The target was the ATP-dependent Clp protease proteolytic subunit from Mesangiospermae.

Target sequence: MPIGVPKVPFRSPGEEDALWVDVNRLYRERLLFLGQEIDSEISNQLIGLMIYLSIEDNKKDLYLFINSPGGWVIPGIAIYDTMQFVIPDVHTICMGLAASMGSLILVGGKITKRLAFPHARVMIHQPACYFYEAQTIDFILEAEELLKLREMLTKIYVQRTGKSLWIISEDLERDIFMSAMEARLYGIVDIVAI

Starting nanobody (VHH), numbered sequentially along the chain: AVQLQASGGGFVQPGGSLRLSCAASGFTFNVFVMGWFRQAPGKEREFVSAISGAGRYTYYADSVKGRFTISRDNSKNTVYLQMNSLRAEDTATYYCARIIREGDDGYLRVSDVDVWGQGTQVTVSS

The two are predicted to dock like this:
Amino acid sequence: MPIGVPKVPFRSPGEEDALWVDVNRLYRERLLFLGQEIDSEISNQLIGLMIYLSIEDNKKDLYLFINSPGGWVIPGIAIYDTMQFVIPDVHTICMGLAASMGSLILVGGKITKRLAFPHARVMIHQPACYFYEAQTIDFILEAEELLKLREMLTKIYVQRTGKSLWIISEDLERDIFMSAMEARLYGIVDIVAI
Amino acid sequence: AVQLQASGGGFVQPGGSLRLSCAASGFTFNVFVMGWFRQAPGKEREFVSAISGAGRYTYYADSVKGRFTISRDNSKNTVYLQMNSLRAEDTATYYCARIIREGDDGYLRVSDVDVWGQGTQVTVSS
Repeated sequence: MPIGVPKVPFRSPGEEDALWVDVNRLYRERLLFLGQEIDSEISNQLIGLMIYLSIEDNKKDLYLFINSPGGWVIPGIAIYDTMQFVIPDVHTICMGLAASMGSLILVGGKITKRLAFPHARVMIHQPACYFYEAQTIDFILEAEELLKLREMLTKIYVQRTGKSLWIISEDLERDIFMSAMEARLYGIVDIVAI
Repeated sequence: AVQLQASGGGFVQPGGSLRLSCAASGFTFNVFVMGWFRQAPGKEREFVSAISGAGRYTYYADSVKGRFTISRDNSKNTVYLQMNSLRAEDTATYYCARIIREGDDGYLRVSDVDVWGQGTQVTVSS
């Protein structure tokens, strides 16, 4: 059960004023939101929701909306792995920004069901020492473990985009922002919404 | 709109040199592999050379290895082809290309290209 559920406006046909409703109604419609920097709290919440909804009905798809600058590597990997583990297909929808680990989660959606809104921006970036200095809760890793994580993330992007290892390796060393159409051409998403 | 504008072609004697330029606009240039293809009269368009987004990796058709050098300047959104030791069989229209699929075997095909430039003529004749 999710904790700390905010309310959102909802308007039913025939009602004159919008009503605030719990985000739990969105979860019942299998709509999940990653709208923040990725940390252990949001990661555990999303993982729990995905597993719960999968157990409740494993035949209906899940929809994960992403607007995230990225965040901590291990919590991000945990979300990604859970998306692969659960039986329902997980649609990923980029709204605004999917950067760094946010783009990993975006690319991890079910093939053919990864979507970007027309003005979304997508960036891939390796989880270098930059994440260590910014993510003090993450396990402190020796250089050897950092290289293994980088290799693992590189392989994920290669598998999920179909780009060659050389191209992904080069691009993960750079801060490159893509338009929604460029992300589709790159193989991060399948569809650019109109 | 995505545009590729090739230039630098011309007439040259065998053994001579030319440098082609391709100015790109309308997209994030340094994300994409860029390349050159050529088409001689009566022949199919064929791969010449390609360069990765940061310029770290380059690819060449066997017929031009050692004679042609591809480079790029991401600050100018421009890709270059330096052609040395030119031969009569290098006579063709040269096309700049944005490549969206990178072959495992180093061979790039017309189907790997999504945007073409207008082309620039290179003529090698005595």

All structures and outcomes described here were predicted by a model, and none was measured in an experiment.

## Step 1: Positions 30, 59 and 111

Computed binding went up with the nanobody swaps N30->G, Y59->F and S111->D, and this variant became the current lead. In CDR1, G30 kept the backbone hydrogen bond to target R174, which needs no side chain. In CDR2, Y59 had made no stable contact, whereas F59 lay against target W166, as binder V33 now did too. CDR3 position 111 stayed off the interface. Better nonpolar packing around the tryptophan may explain the gain, though no swap was tested alone.

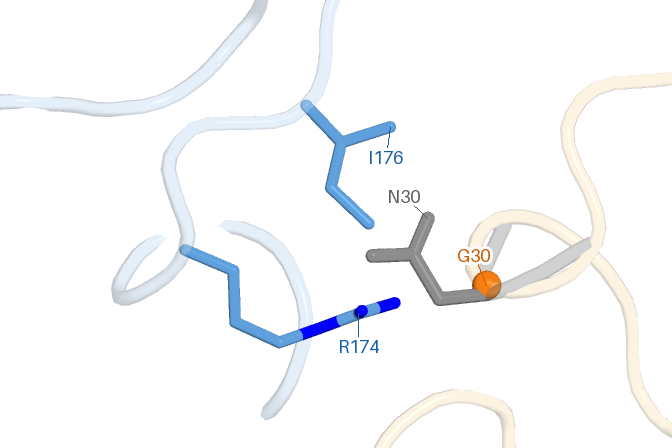
N30->G beside target R174 and I176, with the old side chain gray, the new one orange and target residues blue. In every panel, a dashed line is a polar contact in that particular model; the description keeps to bonds found in a majority of the models.

## Step 2: Positions 33 and 103

V33->I with G103->S was predicted to impair binding. In CDR1, V33 had touched target W166 and I167, but the larger isoleucine met only I167. In CDR3, serine lost the backbone hydrogen bond that G103 had made to target W166. A new contact between binder E102 and target S164 apparently did not make up for the looser fit around the tryptophan.

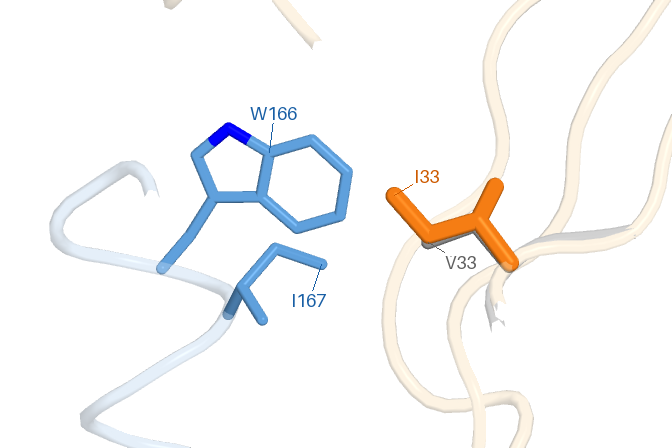
V33->I with target W166 and I167.

## Step 3: Positions 33 and 54

Combining V33->A and A54->S gave a far poorer predicted binder. The model could not place it reliably, so its contacts were unknown. Alanine may have been too short to cover target W166 and I167 as V33 had, while serine added a hydroxyl where A54 of CDR2 had rested against target E170 and R174.

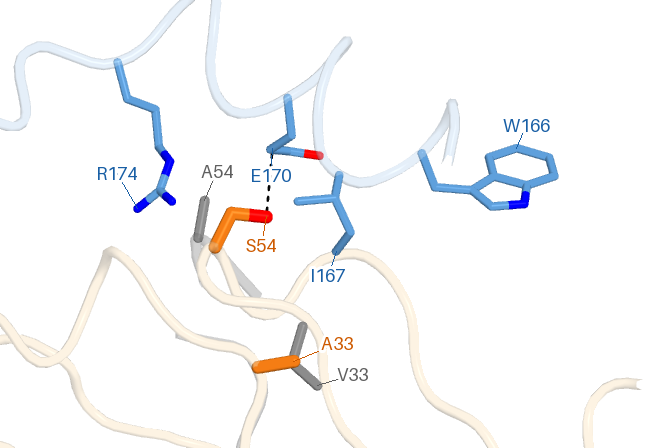
V33->A and A54->S with target W166, I167, E170 and R174.

## Step 4: Positions 52 and 56

The CDR2 swaps S52->R and R56->K sent computed binding sharply down, leaving no trustworthy complex. S52 had hydrogen-bonded to target E170 while touching W166, and R56 had formed a salt bridge with target E173. Lysine preserved the positive charge, so crowding by the long arginine at 52 seemed the likelier cause.

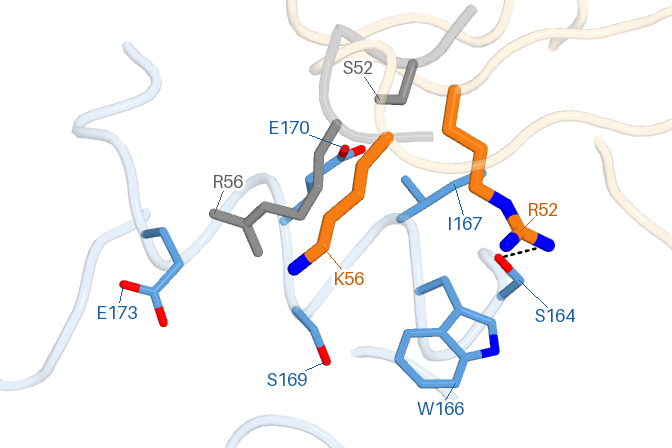
S52->R and R56->K among target residues including W166, E170 and E173.

## Step 5: Positions 30 and 52

G30->K plus S52->H was predicted to be strongly deleterious. No dependable binding mode emerged. A histidine ring may not have fitted where the small serine sat between target W166 and E170. Lysine also brought a positive charge near target R174, the partner of G30's backbone, so either swap could have contributed.

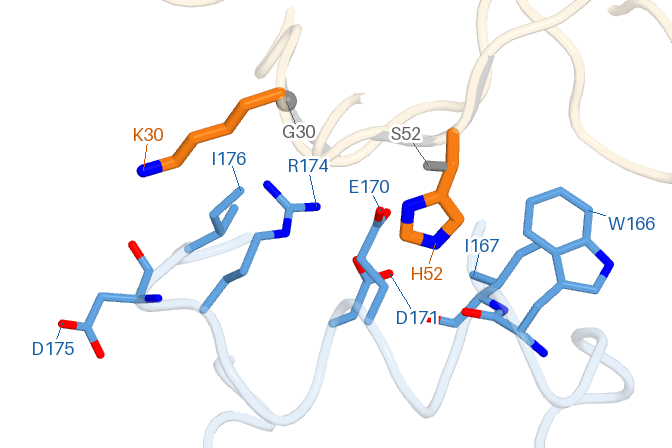
G30->K and S52->H laid onto the earlier design's pose, near target W166, E170 and R174.

## Step 6: Positions 52 and 57

Together, S52->K and Y57->R were predicted to diminish binding greatly, and the nanobody's placement became uncertain. Both original CDR2 residues had contacted target W166 and E170. Positive charges might look attractive beside a glutamate, but long, flexible chains probably replaced neither serine's close hydrogen bond nor tyrosine's flat packing surface.

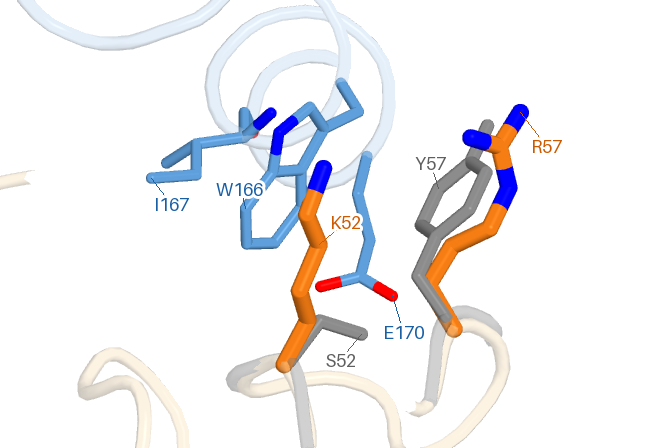
S52->K and Y57->R laid onto the earlier design's pose, with target W166, I167 and E170.

## Step 7: Positions 28 and 57

With T28->Y and Y57->L, computed binding fell steeply. T28 in CDR1 had hydrogen-bonded to target E182 through both backbone and side chain, a geometry that tyrosine's distant hydroxyl would be unlikely to reproduce. Leucine removed the ring that had lain against target W166 and E170. Without a reliable structure, both explanations remained inferences.

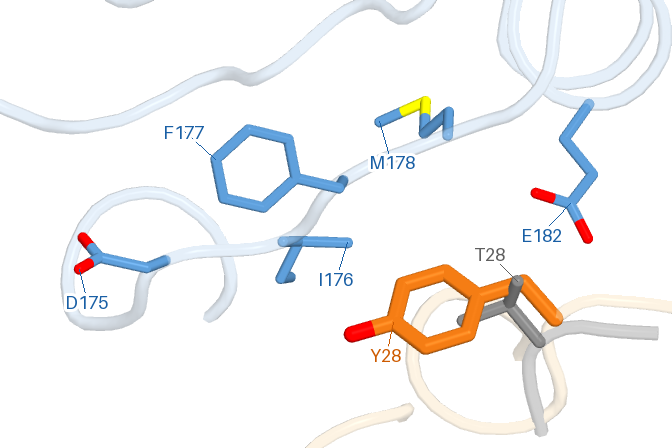
T28->Y near target I176, M178 and E182.

## Step 8: Positions 30 and 59

The reversions G30->N and F59->Y made a poorer predicted binder. N30 kept the backbone bond to target R174, but Y59 only grazed target W166, and binder V33, S52 and E102 lost their packing against that tryptophan. Because D111 remained, the comparison supported G30 and F59 as a pair. The contacts suggested that phenylalanine, lacking the hydroxyl, settled more easily against W166.

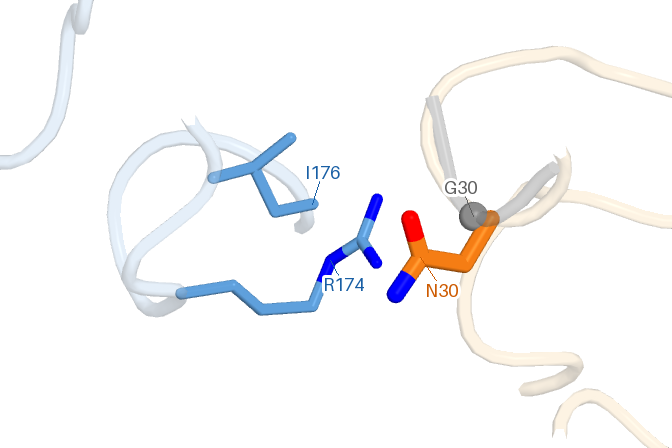
G30->N beside target R174 and I176.

## Step 9: Positions 59 and 103

F59->Y paired with G103->V was predicted to impair binding severely, and the model found no convincing arrangement. Both positions had engaged target W166, F59 by its ring and G103 by its backbone. Branched valine restricts backbone shapes open to glycine and may have distorted CDR3, compounding any loss of packing at 59.

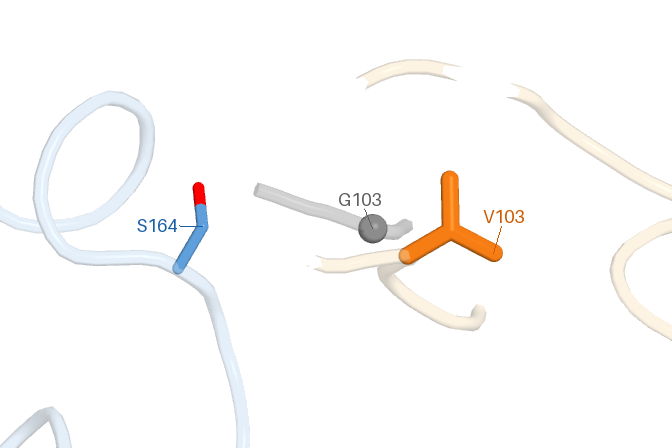
G103->V with target S164.

## Step 10: Positions 28 and 104

After T28->R and D104->W, computed binding dropped far below that of the current lead. The new contacts could not be established. Although opposite in charge to target E182, arginine probably could not mimic threonine's short-range hydrogen bonding. Bulky tryptophan may also have displaced the CDR3 backbone where D104 had bonded to target W166.

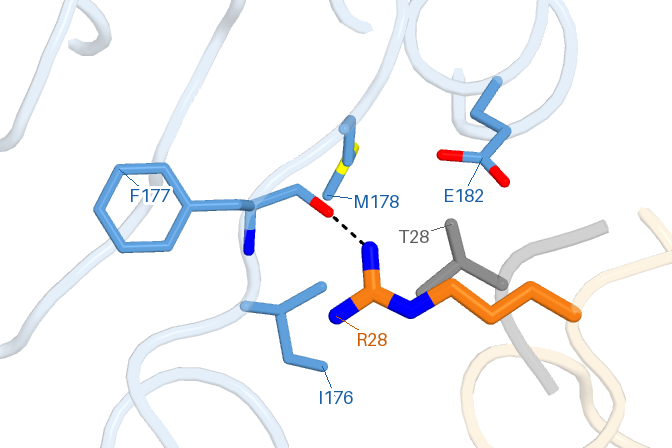
T28->R with target I176, F177, M178 and E182.

## Step 11: Positions 54, 102 and 104

The set A54->G, E102->S and D104->Y was predicted to be highly deleterious, with no well-defined complex. Glycine removed the methyl group that had met target E170 and R174. In CDR3, serine gave up E102's salt bridge to target K163, and tyrosine added bulk where D104's backbone had bonded to target W166. Their effects could not be separated here.

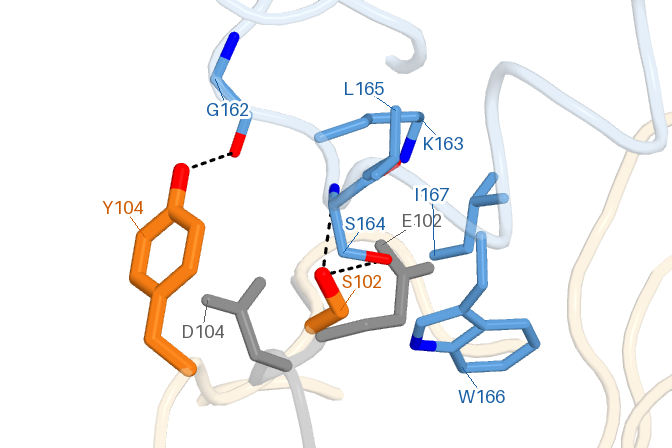
E102->S and D104->Y beside the target stretch from G162 to I167.

## Step 12: Positions 27 and 53

F27->I and G53->Y produced a much poorer predicted binder, whose position on the target was unresolved. F27 in CDR1 had only brushed target E182, whereas G53 in CDR2 had hydrogen-bonded to target E170 through its backbone. A large ring at such a close approach plausibly pushed CDR2 away, though losing F27 could also have reshaped CDR1.

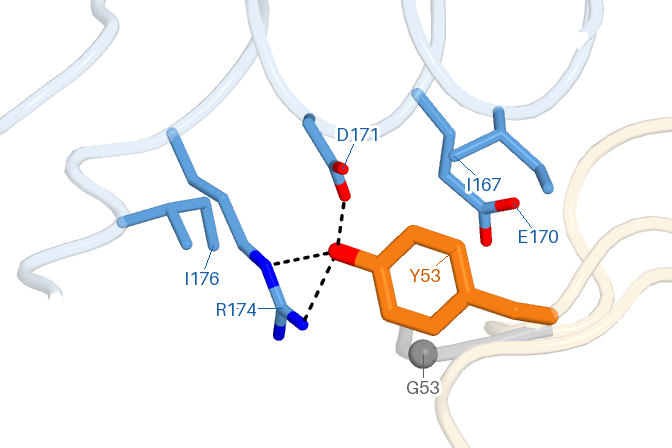
G53->Y near target E170, D171 and R174.

## Step 13: Positions 102 and 108

E102->S with L108->A was predicted to boost binding, and both CDR3 swaps entered the current lead. Position 102 lost its salt bridge to target K163 and its contact with I167, but stayed against W166 and gained a backbone hydrogen bond to S164. Neither residue at 108 had a lasting target contact, so the contacts did not explain its role. A shorter side chain at 102 may have let the backbone settle closer, which also suggested that the loss in step 11 involved the other swaps.

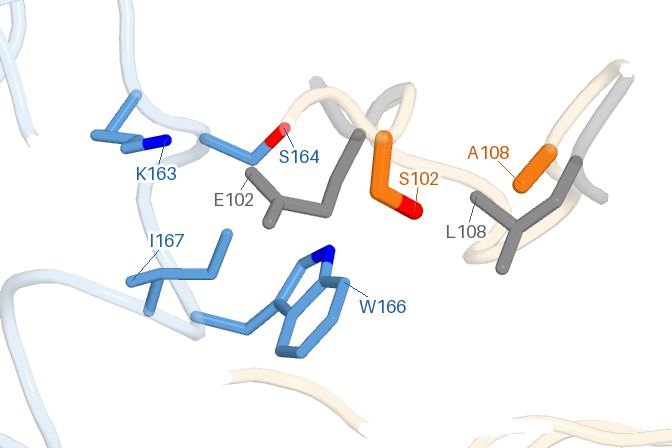
E102->S and L108->A with target K163, S164, W166 and I167.

## Step 14: Positions 56 and 102

R56->H and S102->N were predicted to improve binding and were carried into the current lead. H56 gave up the salt bridge to target E173, kept its backbone bond to E170, and added a side-chain hydrogen bond and packing with that same glutamate. N102 retained serine's contacts with target S164 and W166. Closer engagement of E170 was thus a plausible cause, although histidine was not tested alone.

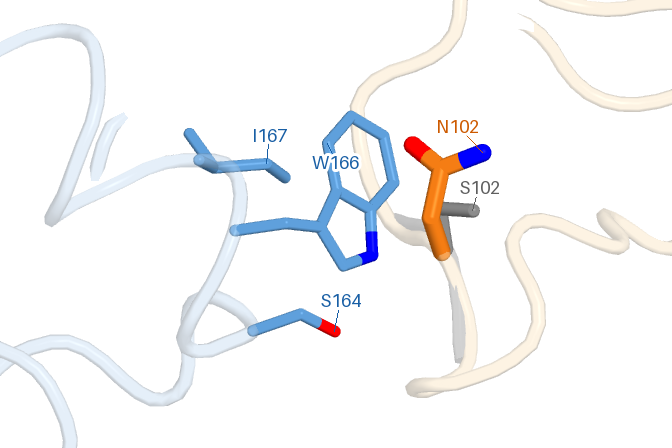
S102->N with target S164, W166 and I167.

## Step 15: Positions 27, 53 and 57

On introducing F27->W, G53->D and Y57->K, computed binding went down by a wide margin. W27, like phenylalanine, hardly reached target E182. D53 lost the backbone bond to target E170 and pressed against D171, where like charges probably repelled. K57 still touched target W166 but no longer E170, and binder H56 lost its side-chain bond to E170, suggesting that CDR2's hold on this glutamate had loosened.

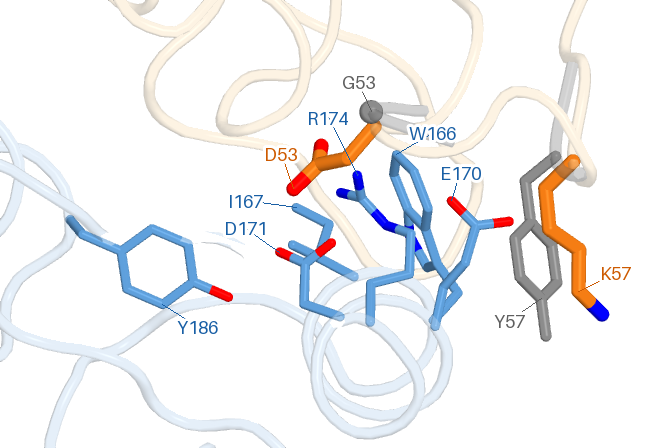
G53->D and Y57->K among target residues including W166, E170 and D171.

## The resulting design

The step 14 design was the best overall and a far better predicted binder than the start. It carried N30->G, R56->H, Y59->F, E102->N, L108->A and S111->D.

Final sequence: AVQLQASGGGFVQPGGSLRLSCAASGFTFGVFVMGWFRQAPGKEREFVSAISGAGHYTFYADSVKGRFTISRDNSKNTVYLQMNSLRAEDTATYYCARIIRNGDDGYARVDDVDVWGQGTQVTVSS

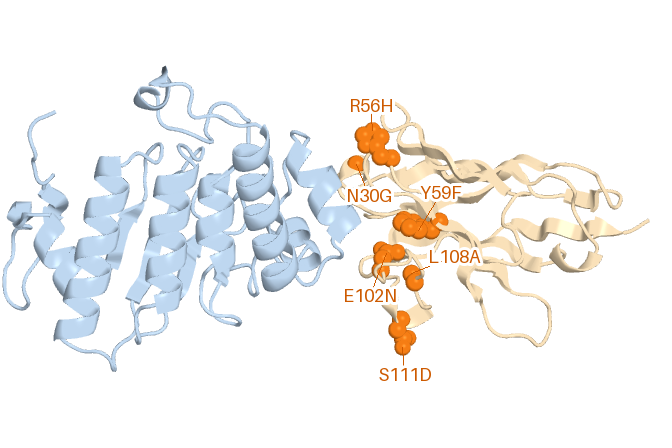
The whole final complex, with the target pale blue, the binder pale orange and side chains that differ from the start as orange spheres.

## What the predictions favored

The predictions favored a binder that enclosed the target's helical W166 and E170. Around W166, this meant a medium-sized nonpolar V33 and aromatic Y57 and F59. Around E170, it meant a compact CDR2, with S52 offering a small hydroxyl, G53 and A54 offering backbone hydrogen bonds, and H56 bonding through both backbone and side chain.

In CDR3, the preferred designs had a small, neutral polar residue at 102, then G103 and D104, all finally bonding to target S164, while I100's backbone held target K163. In CDR1, T28 supplied a short hydroxyl for target E182, G30 bonded to target R174, and hydrophobic V31 and F32 covered target I176, M178, L185 and Y186. Positions 31, 32 and 100 were never varied.

The predictions disfavored variants with bulky or basic residues at 28 or 52, bulk or negative charge at 53, a resized 33, a nonaromatic 57, tyrosine at 59, a side chain at 103 or a large ring at 104. These swaps always came with others, so each individual preference remained an inference. Overall, close packing and short hydrogen bonds appeared to matter more than the salt bridges to target K163 and E173, both of which disappeared as predicted binding improved.